# Nanobody substitutions against a thioredoxin family protein

The target is a thioredoxin family protein from Actinomycetota, possibly a single domain of it.

Target sequence: MHEVTKDNFRELVSEGTTLVDMWGPDCTTCLALMPDVERIAEEKQDVKVVTLEAPKARRLCMELKVMGLPAFLLFRDGEEVSRLAGPSLSAPALQEWLDENLKEVS

Starting nanobody, numbered sequentially along the chain: QVQLQESGGGLVQAGGSLRLSCKASGITLSDLLVTWYRQAPGKERELVALIDEDDDINTVDSVKGRFTISRDNVQNTVYLEMNNLKPEDTAVYYCNAQKWFGTEQYWGQGTQVTVSS

Structure prediction before any mutation:
Amino acid sequence: MHEVTKDNFRELVSEGTTLVDMWGPDCTTCLALMPDVERIAEEKQDVKVVTLEAPKARRLCMELKVMGLPAFLLFRDGEEVSRLAGPSLSAPALQEWLDENLKEVS
Amino acid sequence: QVQLQESGGGLVQAGGSLRLSCKASGITLSDLLVTWYRQAPGKERELVALIDEDDDINTVDSVKGRFTISRDNVQNTVYLEMNNLKPEDTAVYYCNAQKWFGTEQYWGQGTQVTVSS
């Protein structure tokens, strides 16, 4: 998994299908989901998985309308096509959401 | 005890103006991210505008240039000034307050805005 910053985010999501894991060090749910995000990154070769530390990128988060964590954004060729967010996200919910949205892309 | 109270809604003709207020007690809005949402009948709640503790603002494209969010720290109140109102702006408008990336959110009860043609 690649960590991205506010400075390279737009370039890194510009081409192909990218799953963005928005996280923060004080977000317990974000940290608990990280092993599942790593597993997804290893299993799905046609999806680039990147992480963004949201508190370090507040201006970008305001542009993306990401005010709370955890949040997962799915980009296709530089455009957001779906998102999953909420304080109580589970690994099964993440997997189901991603699988559903990847049907339309692959 | 934290409370957010919206007011200023009502019935207005198309092209008219309204100013919504979100007044807080038990919490200081100048330290928070404050967001106006709206929900029309049969639709999902949608973000309209937000202002954070540094006075950084985002307003959605559908209302940009017509709606202005602002804050009055003395009154502990955030406003949504709505100009050139259209029937599609008809909704219940809600105020939300939270810390950036926090899990705790505070909501008002909503105020109805109805725009007649």
């Amino acid at each position: 998994m690649h960590e991205v910053t506010k400075d390279n985010f737009r370039e890194l999501v510009s081409e192909g299908t990218t799953l963005v894991d928005m996280w923060g060090p004080d977000c317990t749910t974000c940290l608990a989901l990280m092993p599942d995000v790593e597993r997804i990154a290893e299993e799905k070769q046609d999806v680039k998985v990147v992480t963004l530390e949201a508190p370090k990128a507040r201006r970008l988060c305001m542009e993306l309308k990401v005010m709370g964590l955890p949040a997962f954004l799915l980009f296709r060729d530089g455009e957001e096509v779906s998102r999953l967010a909420g304080p109580s996200l589970s690994a099964p919910a993440l997997q189901e959401w991603l699988d559903e949205n990847l049907k339309e892309v692959s | 005890q934290v409370q957010l109270q919206e007011s200023g809604g009502g019935l207005v003709q198309a092209g008219g103006s309204l100013r919504l207020s979100c007044k807080a007690s038990g919490i200081t809005l100048s330290d928070l991210l404050v967001t106006w949402y709206r929900q029309a009948p049969g639709k999902e709640r949608e973000l309209v505008a937000l202002i954070d503790e540094d006075d950084d603002i985002n307003t959605v494209d559908s209302v940009k240039g017509r709606f202005t969010i602002s804050r009055d720290n003395v009154q502990n109140t955030v406003y949504l000034e709505m100009n050139n109102l259209k029937p599609e702006d008809t909704a219940v408008y809600y105020c939300n307050a939270q810390k950036w990336f926090g899990t705790e959110q505070y909501w008002g009860q909503g105020t109805q805005v109805t725009v007649s043609s």

All structures and binding outcomes described here are computed predictions, and none comes from an assay.

## Round 1: Q98V

The substitution modeled is Q98V, in CDR3, and it appears to impair binding severely. In the parent, here the starting design, Gln98 forms a hydrogen bond with the backbone of target Met67. Valine is shorter and has no polar group to make that bond, which may explain why the variant cannot be placed reliably on the target.

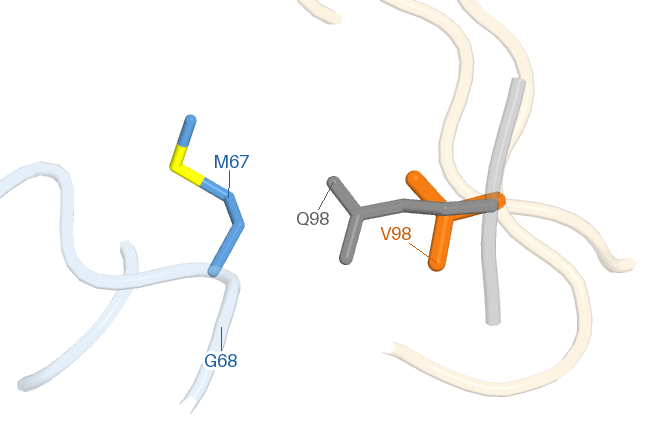
Q98V beside target Met67 and Gly68, with the variant laid onto the parent's pose, the old side chain gray, the new one orange and target residues blue. Dashes in these pictures mark polar contacts in a single prediction; the description keeps to bonds found in a majority of the models.

## Round 2: L33K, G102Q and T103L

The binder is modified through L33K in CDR1 and G102Q and T103L in CDR3, and its predicted affinity falls sharply. In the parent, Leu33 rests against target Met67, while Gly102 only grazes target Met67 and Gly68, and Thr103 grazes Pro87. No dependable binding mode emerges for the variant. A charge beside the methionine or extra bulk in CDR3 could be responsible, but the effects cannot be separated.

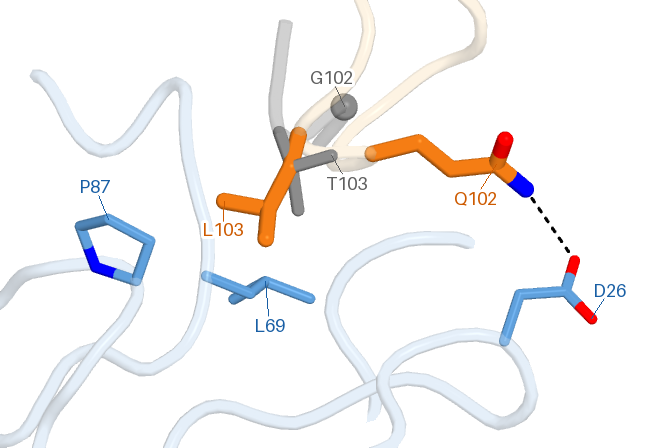
T103L and G102Q, shown with target Asp26, Leu69 and Pro87.

## Round 3: D52W

The binder bearing D52W, in CDR2, is predicted to stick to the target far less well than the parent. Asp52 forms a salt bridge with target Arg58 and lies against Met62, whereas tryptophan only leans on Arg58.

The whole binder also shifts. Its Phe101 gains contact with target Asp26, but Leu33 leaves target Met67, Asp56 loses its salt bridge to target Arg59, and Asn58 loses its hydrogen bond to the target Met62 backbone. Replacing a small anion with a large neutral ring seems to disturb much of the interface.

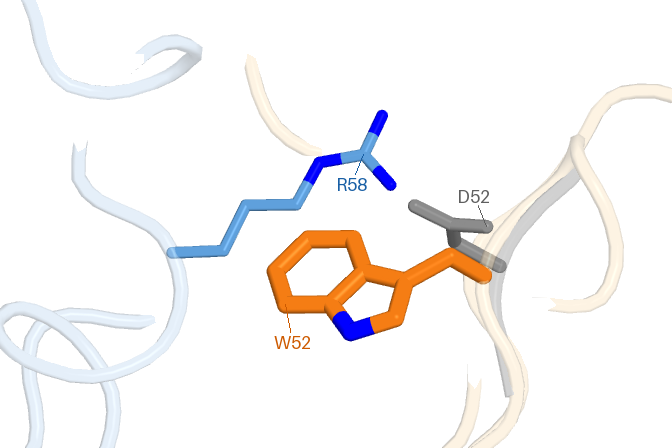
D52W beside target Arg58, with the parent laid onto the new pose.

## Round 4: L33P, D54W and D56E

The variant with L33P in CDR1 and D54W and D56E in CDR2 looks, in the prediction, like a much worse binder than the parent. The parent's Leu33 touches target Met67, its Asp54 pairs with target Arg58, and its Asp56 pairs with target Arg59 while touching Met62. The variant's placement is uncertain. Proline constrains the backbone, tryptophan removes a charge and glutamate lengthens an acidic side chain, and any of these could contribute.

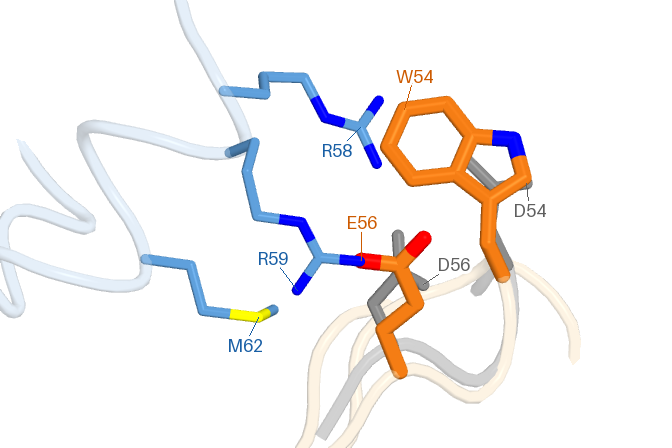
D56E and D54W near target Arg58, Arg59 and Met62, with the variant laid onto the parent's pose.

## Round 5: D52V

Modeling D52V in CDR2 suggests that it greatly impairs binding. Valine is close to aspartate in size but cannot form the salt bridge with target Arg58, and the model finds no convincing complex. Since both a small and a large hydrophobic residue fare badly here, Asp52 probably matters more for its charge than for its contact with target Met62.

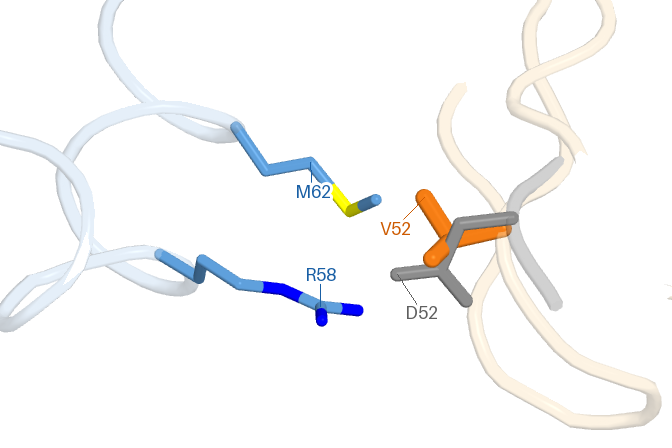
D52V near target Arg58 and Met62, with the variant laid onto the parent's pose.

## Round 6: W100L

With W100L in CDR3, computed affinity drops steeply. The parent's Trp100 spreads across target Arg58, Cys61, Met62 and Met67, bridging a helix and the following loop. The leucine variant has no well-defined position on the target. Leucine remains hydrophobic, so the likely deficit is the broad, flat surface of the indole ring.

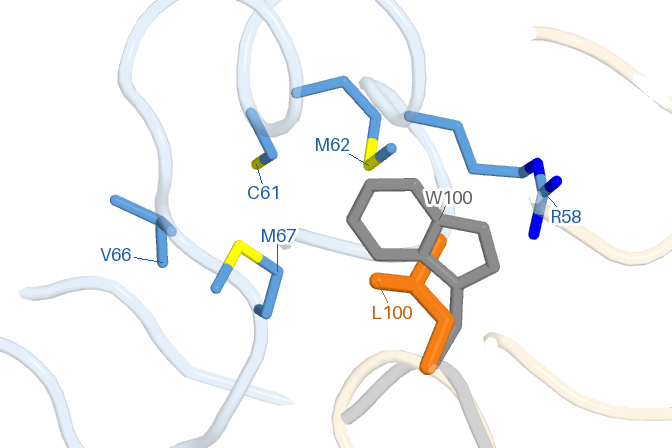
W100L, shown with target Arg58, Cys61, Met62, Val66 and Met67.

## Round 7: E53T, D54A and W100I

The binder carrying E53T and D54A in CDR2 and W100I in CDR3 is expected to hold the target far more weakly than the parent. These substitutions remove the acidic groups through which Glu53 and Asp54 pair with target Arg58, along with the ring that covers target Arg58, Cys61, Met62 and Met67. No reliable complex results. Round 6 suggests that losing tryptophan could suffice, so the cost of losing the acids is unknown.

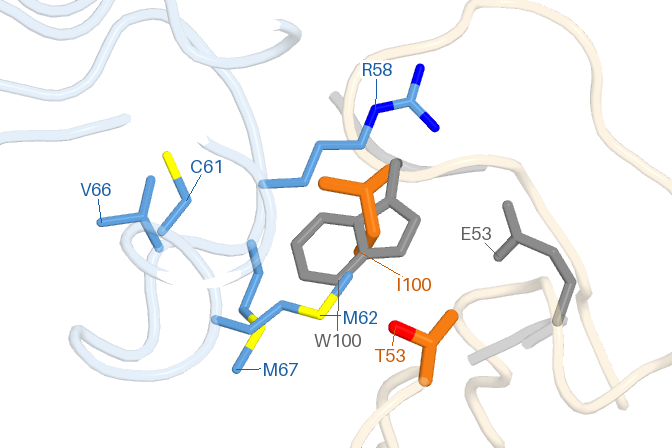
W100I and E53T, shown with target Arg58, Cys61, Met62, Val66 and Met67.

## Round 8: G102V

The G102V variant, altered in CDR3, is modeled as a worse binder than the parent. Gly102 brushes target Met67 and Gly68, and valine brushes only Met67. So small a change in contacts does not explain the decline. One possibility is that the loop benefits from the backbone freedom of glycine.

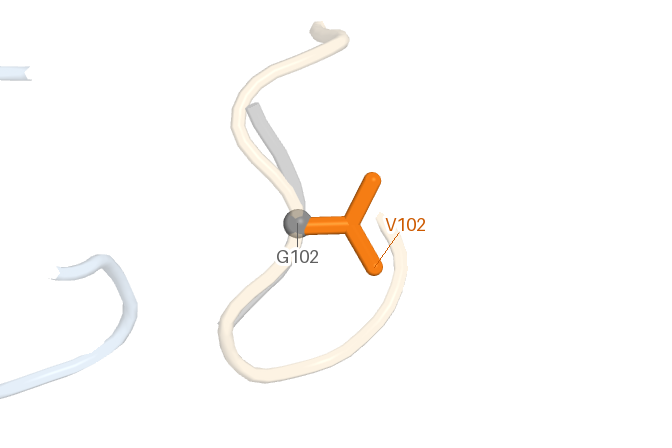
Close-up of G102V, with no target residue near enough to be drawn.

## Round 9: W100F

The substitution modeled is W100F, in CDR3, and it appears to weaken binding. Phenylalanine still meets target Arg58, Met62 and Met67, but no longer reaches Cys61. Elsewhere, binder Asp54 and Asp56 lose their salt bridges to target Arg58 and Arg59, and binder Phe101 loses its packing against target Met67. The penalty is milder than with leucine, suggesting that an aromatic ring does part of the job and the larger indole helps seat the neighboring residues.

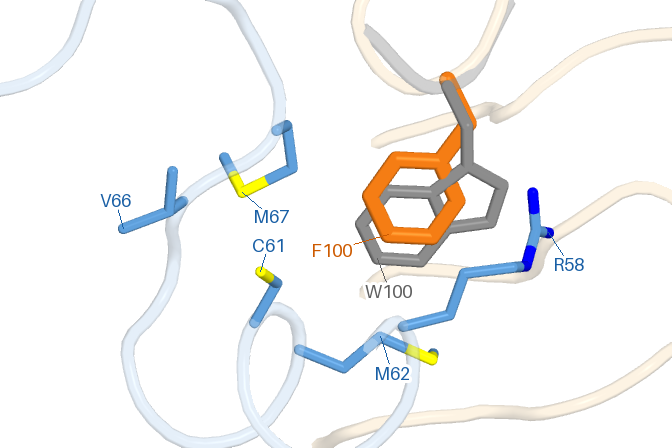
W100F, shown with target Arg58, Cys61, Met62, Val66 and Met67.

## Round 10: L50I

The binder is modified through L50I, in CDR2, and its predicted affinity rises. Leu50 sits against target Met62 and Met67, and isoleucine keeps these contacts while also reaching target Lys65. The two side chains are equal in size and similarly hydrophobic, so the gain probably reflects a better-fitting shape. L50I is carried forward, and this variant becomes the parent.

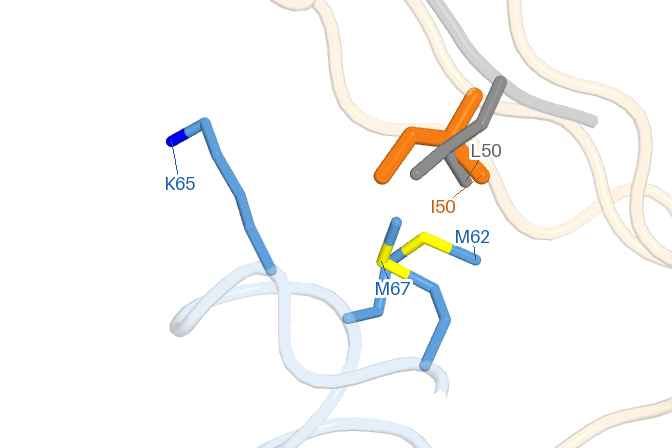
L50I, shown with target Met62, Lys65 and Met67.

## Round 11: L33E

The binder bearing L33E, in CDR1, is predicted to stick far less well than the parent. Leu33 offers a nonpolar surface to target Met67, and with glutamate the model settles on no trustworthy arrangement. Burying a carboxylate against methionine is probably costly. The acids that suit the target's arginines do not appear to suit this part of its surface.

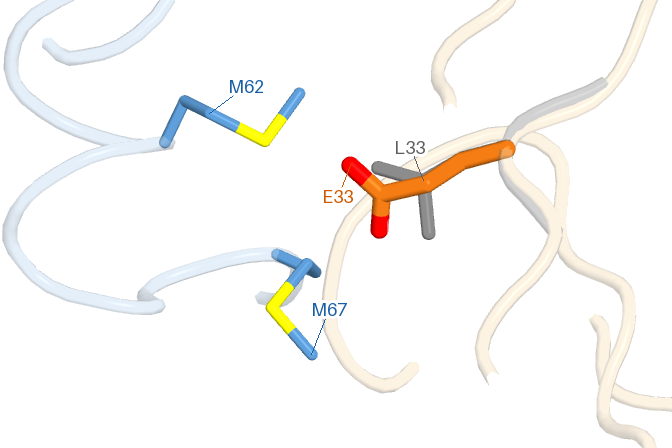
L33E near target Met62 and Met67, with the variant laid onto the parent's pose.

## Round 12: S30D, E53D and Q98R

The variant combining S30D in CDR1, E53D in CDR2 and Q98R in CDR3 looks like a better binder than the parent in the prediction. Position 30 makes no consistent target contact with either residue, and Asp53 preserves the salt bridge that Glu53 made with target Arg58. Arg98 gives up glutamine's hydrogen bond to the target Met67 backbone and instead lies against that methionine.

That hydrogen bond is therefore dispensable in this combination, and the loss with valine in round 1 may have more to do with reach or shape. No single substitution can be credited, and all three pass into the new parent.

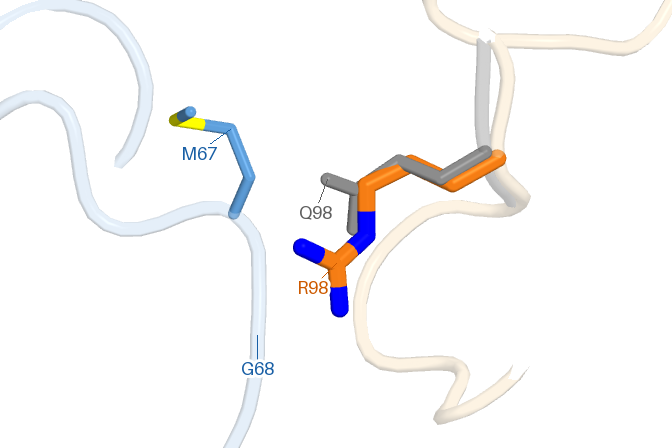
Q98R, shown with target Met67 and Gly68.

## Round 13: N58L

Modeling N58L in CDR2 suggests that it enhances binding. Binder Asn58 touches target Met62 and forms a hydrogen bond with its backbone. Leucine forfeits the bond but spreads over target Met62, Glu63 and Lys65, and the backbone of binder Ile57 gains a hydrogen bond to target Arg59. Wider packing, plausibly against the aliphatic portions of the charged residues, seems together with the new bond to outweigh the loss. N58L is retained in the parent.

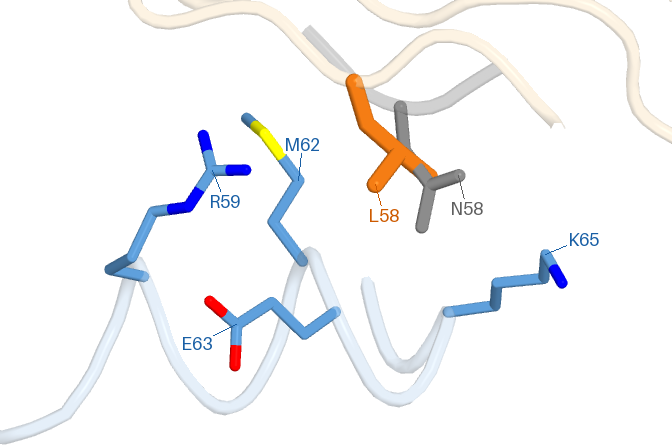
N58L, shown with target Arg59, Met62, Glu63 and Lys65.

## Round 14: F101I

With F101I in CDR3, computed affinity falls sharply. Phe101 nestles among target Ala54, Pro55, Arg58, Cys61, Met67 and Leu69, and its backbone forms a hydrogen bond with that of Met67. Isoleucine keeps the backbone bond but packs only against Leu69.

Binder Trp100 now touches target Ala54 and Pro55 and bonds to the Val66 backbone, while leaving Met62. Binder Asp56 also loses its packing against target Arg59. The tryptophan seems to move toward the vacated space without making up for the missing phenyl ring.

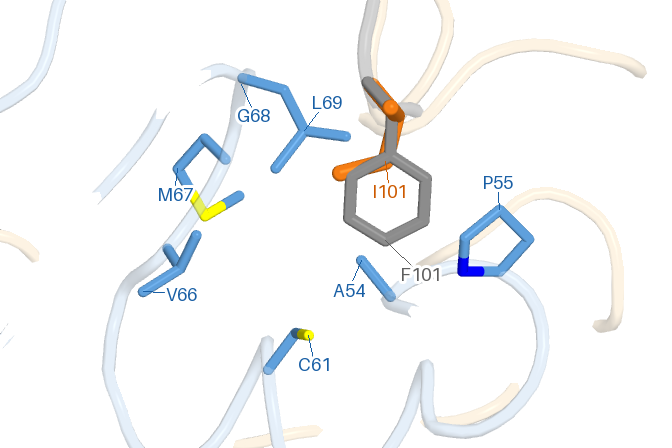
F101I, shown with target Ala54, Pro55, Cys61, Val66, Met67, Gly68 and Leu69.

## Round 15: K99H

The binder bearing K99H, in CDR3, is expected to stick about as well as the parent. Both lysine and histidine make only marginal contact with target Met67, so this side chain probably contributes little to the interface. The parent keeps Lys99.

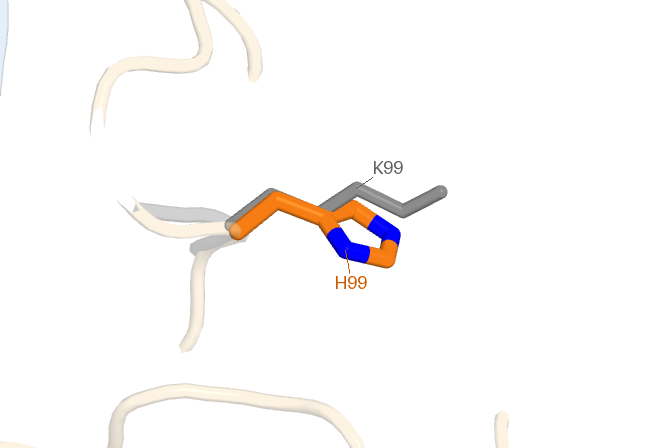
Close-up of K99H, with no target residue near enough to be drawn.

## Round 16: R98I

The R98I variant, altered in CDR3, is modeled as a worse binder than the parent. Arg98 lies against target Met67, whereas isoleucine only skims Met67 and Gly68. Binder Phe101 also loses its packing against that methionine. Together with the valine result, this suggests that position 98 favors a longer, flexible side chain over a short one branched near the backbone.

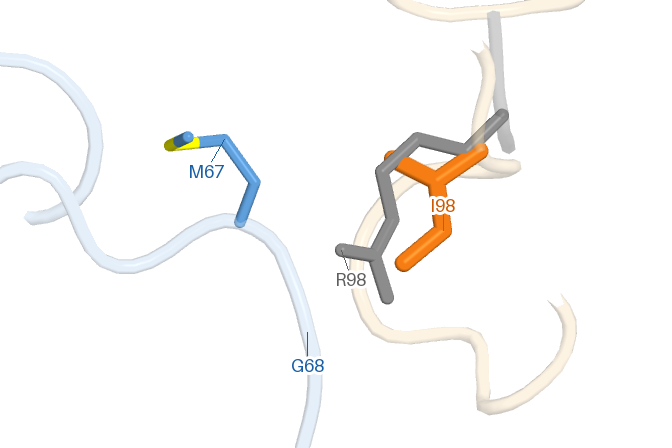
R98I, shown with target Met67 and Gly68.

## Round 17: I57Y

The substitution modeled is I57Y, in CDR2, and it appears to leave binding essentially unaffected. Isoleucine and tyrosine both form a hydrogen bond to target Arg59 through their backbone. Such a bond needs no particular side chain, which probably explains the tolerance. Ile57 stays in the parent.

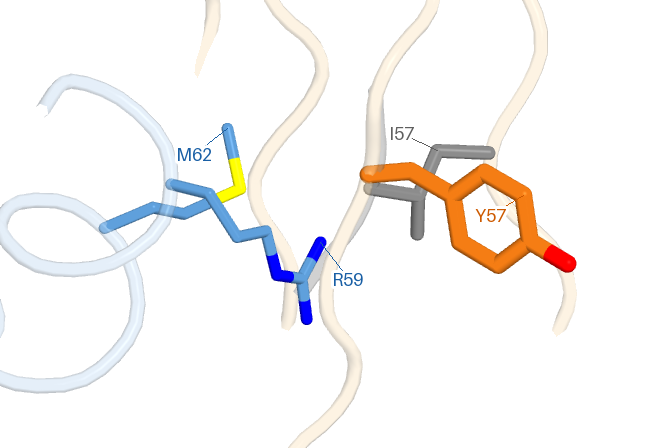
I57Y, shown with target Arg59 and Met62.

## Round 18: D54Y, I57M and T103F

The binder is modified through D54Y and I57M in CDR2 and T103F in CDR3, and its predicted affinity falls. Tyr54 replaces a salt bridge to target Arg58 with simple packing, while Met57 keeps the backbone hydrogen bond to target Arg59. Where Thr103 rests only on target Pro87, phenylalanine also covers Gly68, Leu69, Ala85 and Gly86.

Meanwhile, binder Ile50 and Phe101 both lose their packing against target Met67. Added contact at the edge apparently fails to offset the losses at Arg58 and Met67, although the cause cannot be assigned to one substitution.

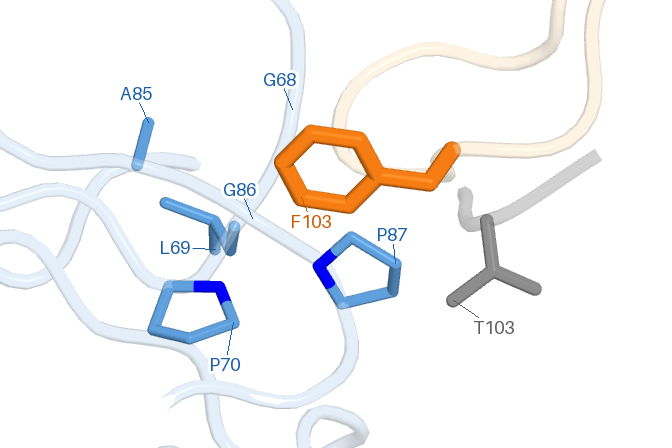
T103F, shown with target Gly68, Leu69, Pro70, Ala85, Gly86 and Pro87.

## Round 19: L33W

The binder bearing L33W, in CDR1, is predicted to stick far less well than the parent. Tryptophan keeps leucine's contact with target Met67 and extends to Met62. However, binder Trp100 leaves target Met62, instead touching Pro55 and bonding to the Val66 backbone, and binder Asp56 no longer lies against target Arg59 or Met62. The larger ring probably crowds out its neighbors. Given the glutamate result, position 33 seems to need both nonpolar character and moderate size.

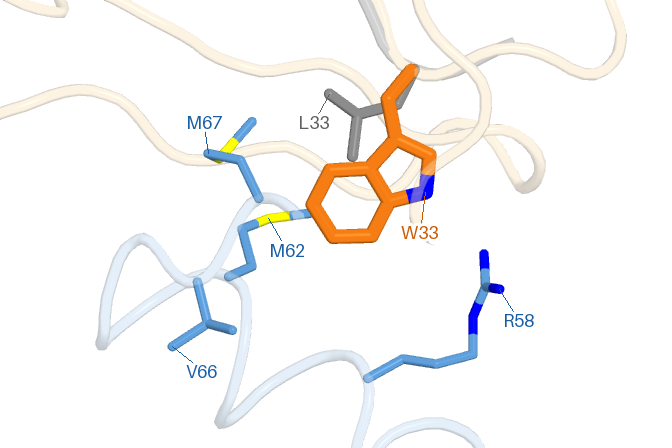
L33W, shown with target Arg58, Met62, Val66 and Met67.

## Final design

The best design overall is the one from round 13, which carries S30D, L50I, E53D, N58L and Q98R. It is predicted to bind far better than the starting nanobody, and its interface is modeled with confidence.

Final sequence: QVQLQESGGGLVQAGGSLRLSCKASGITLDDLLVTWYRQAPGKERELVAIIDDDDDILTVDSVKGRFTISRDNVQNTVYLEMNNLKPEDTAVYYCNARKWFGTEQYWGQGTQVTVSS

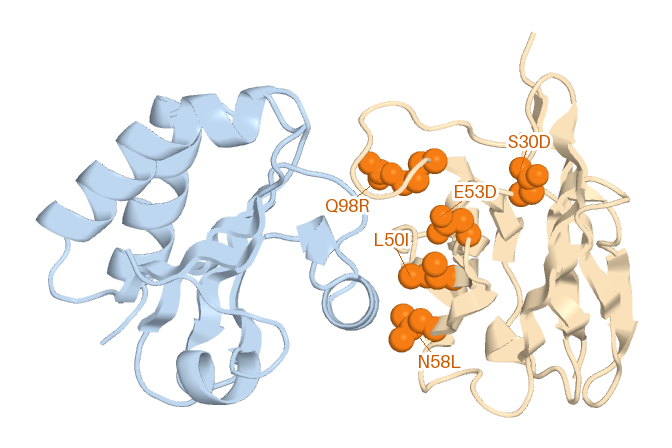
The final complex, with the target pale blue, the binder pale orange and the side chains that differ from the start as orange spheres.

## What the predictions favor against this target

The predictions favor aromatic residues in CDR3 where the target's helix meets the loop containing Met67. Binder Trp100 covers target Arg58, Cys61, Met62 and Met67, and binder Phe101 reaches from Ala54 and Pro55 to Leu69. Aliphatic replacements at either position are heavily penalized, and even phenylalanine falls short at position 100.

Target Arg58 and Arg59 call for acidic partners in CDR2. Binder Asp52, Asp53 and Asp54 pair with Arg58, and Asp56 pairs with Arg59. The evidence is strongest for Asp52, because the others are changed only in combinations.

Around target Met62, Lys65 and Met67, the favored side chains are medium-sized and hydrophobic: binder Leu33, Ile50 and Leu58, alongside the untested framework residue Leu47. Position 98 appears to suit a long side chain that reaches Met67, and glycine is preferred to valine at 102. Positions 57 and 99 tolerate the single substitutions tried, without gain.

The predictions argue against charge or bulk at binder position 33, hydrophobic replacements for Asp52, valine or isoleucine at 98, and added contacts that come at the expense of existing packing around target Met62 and Met67.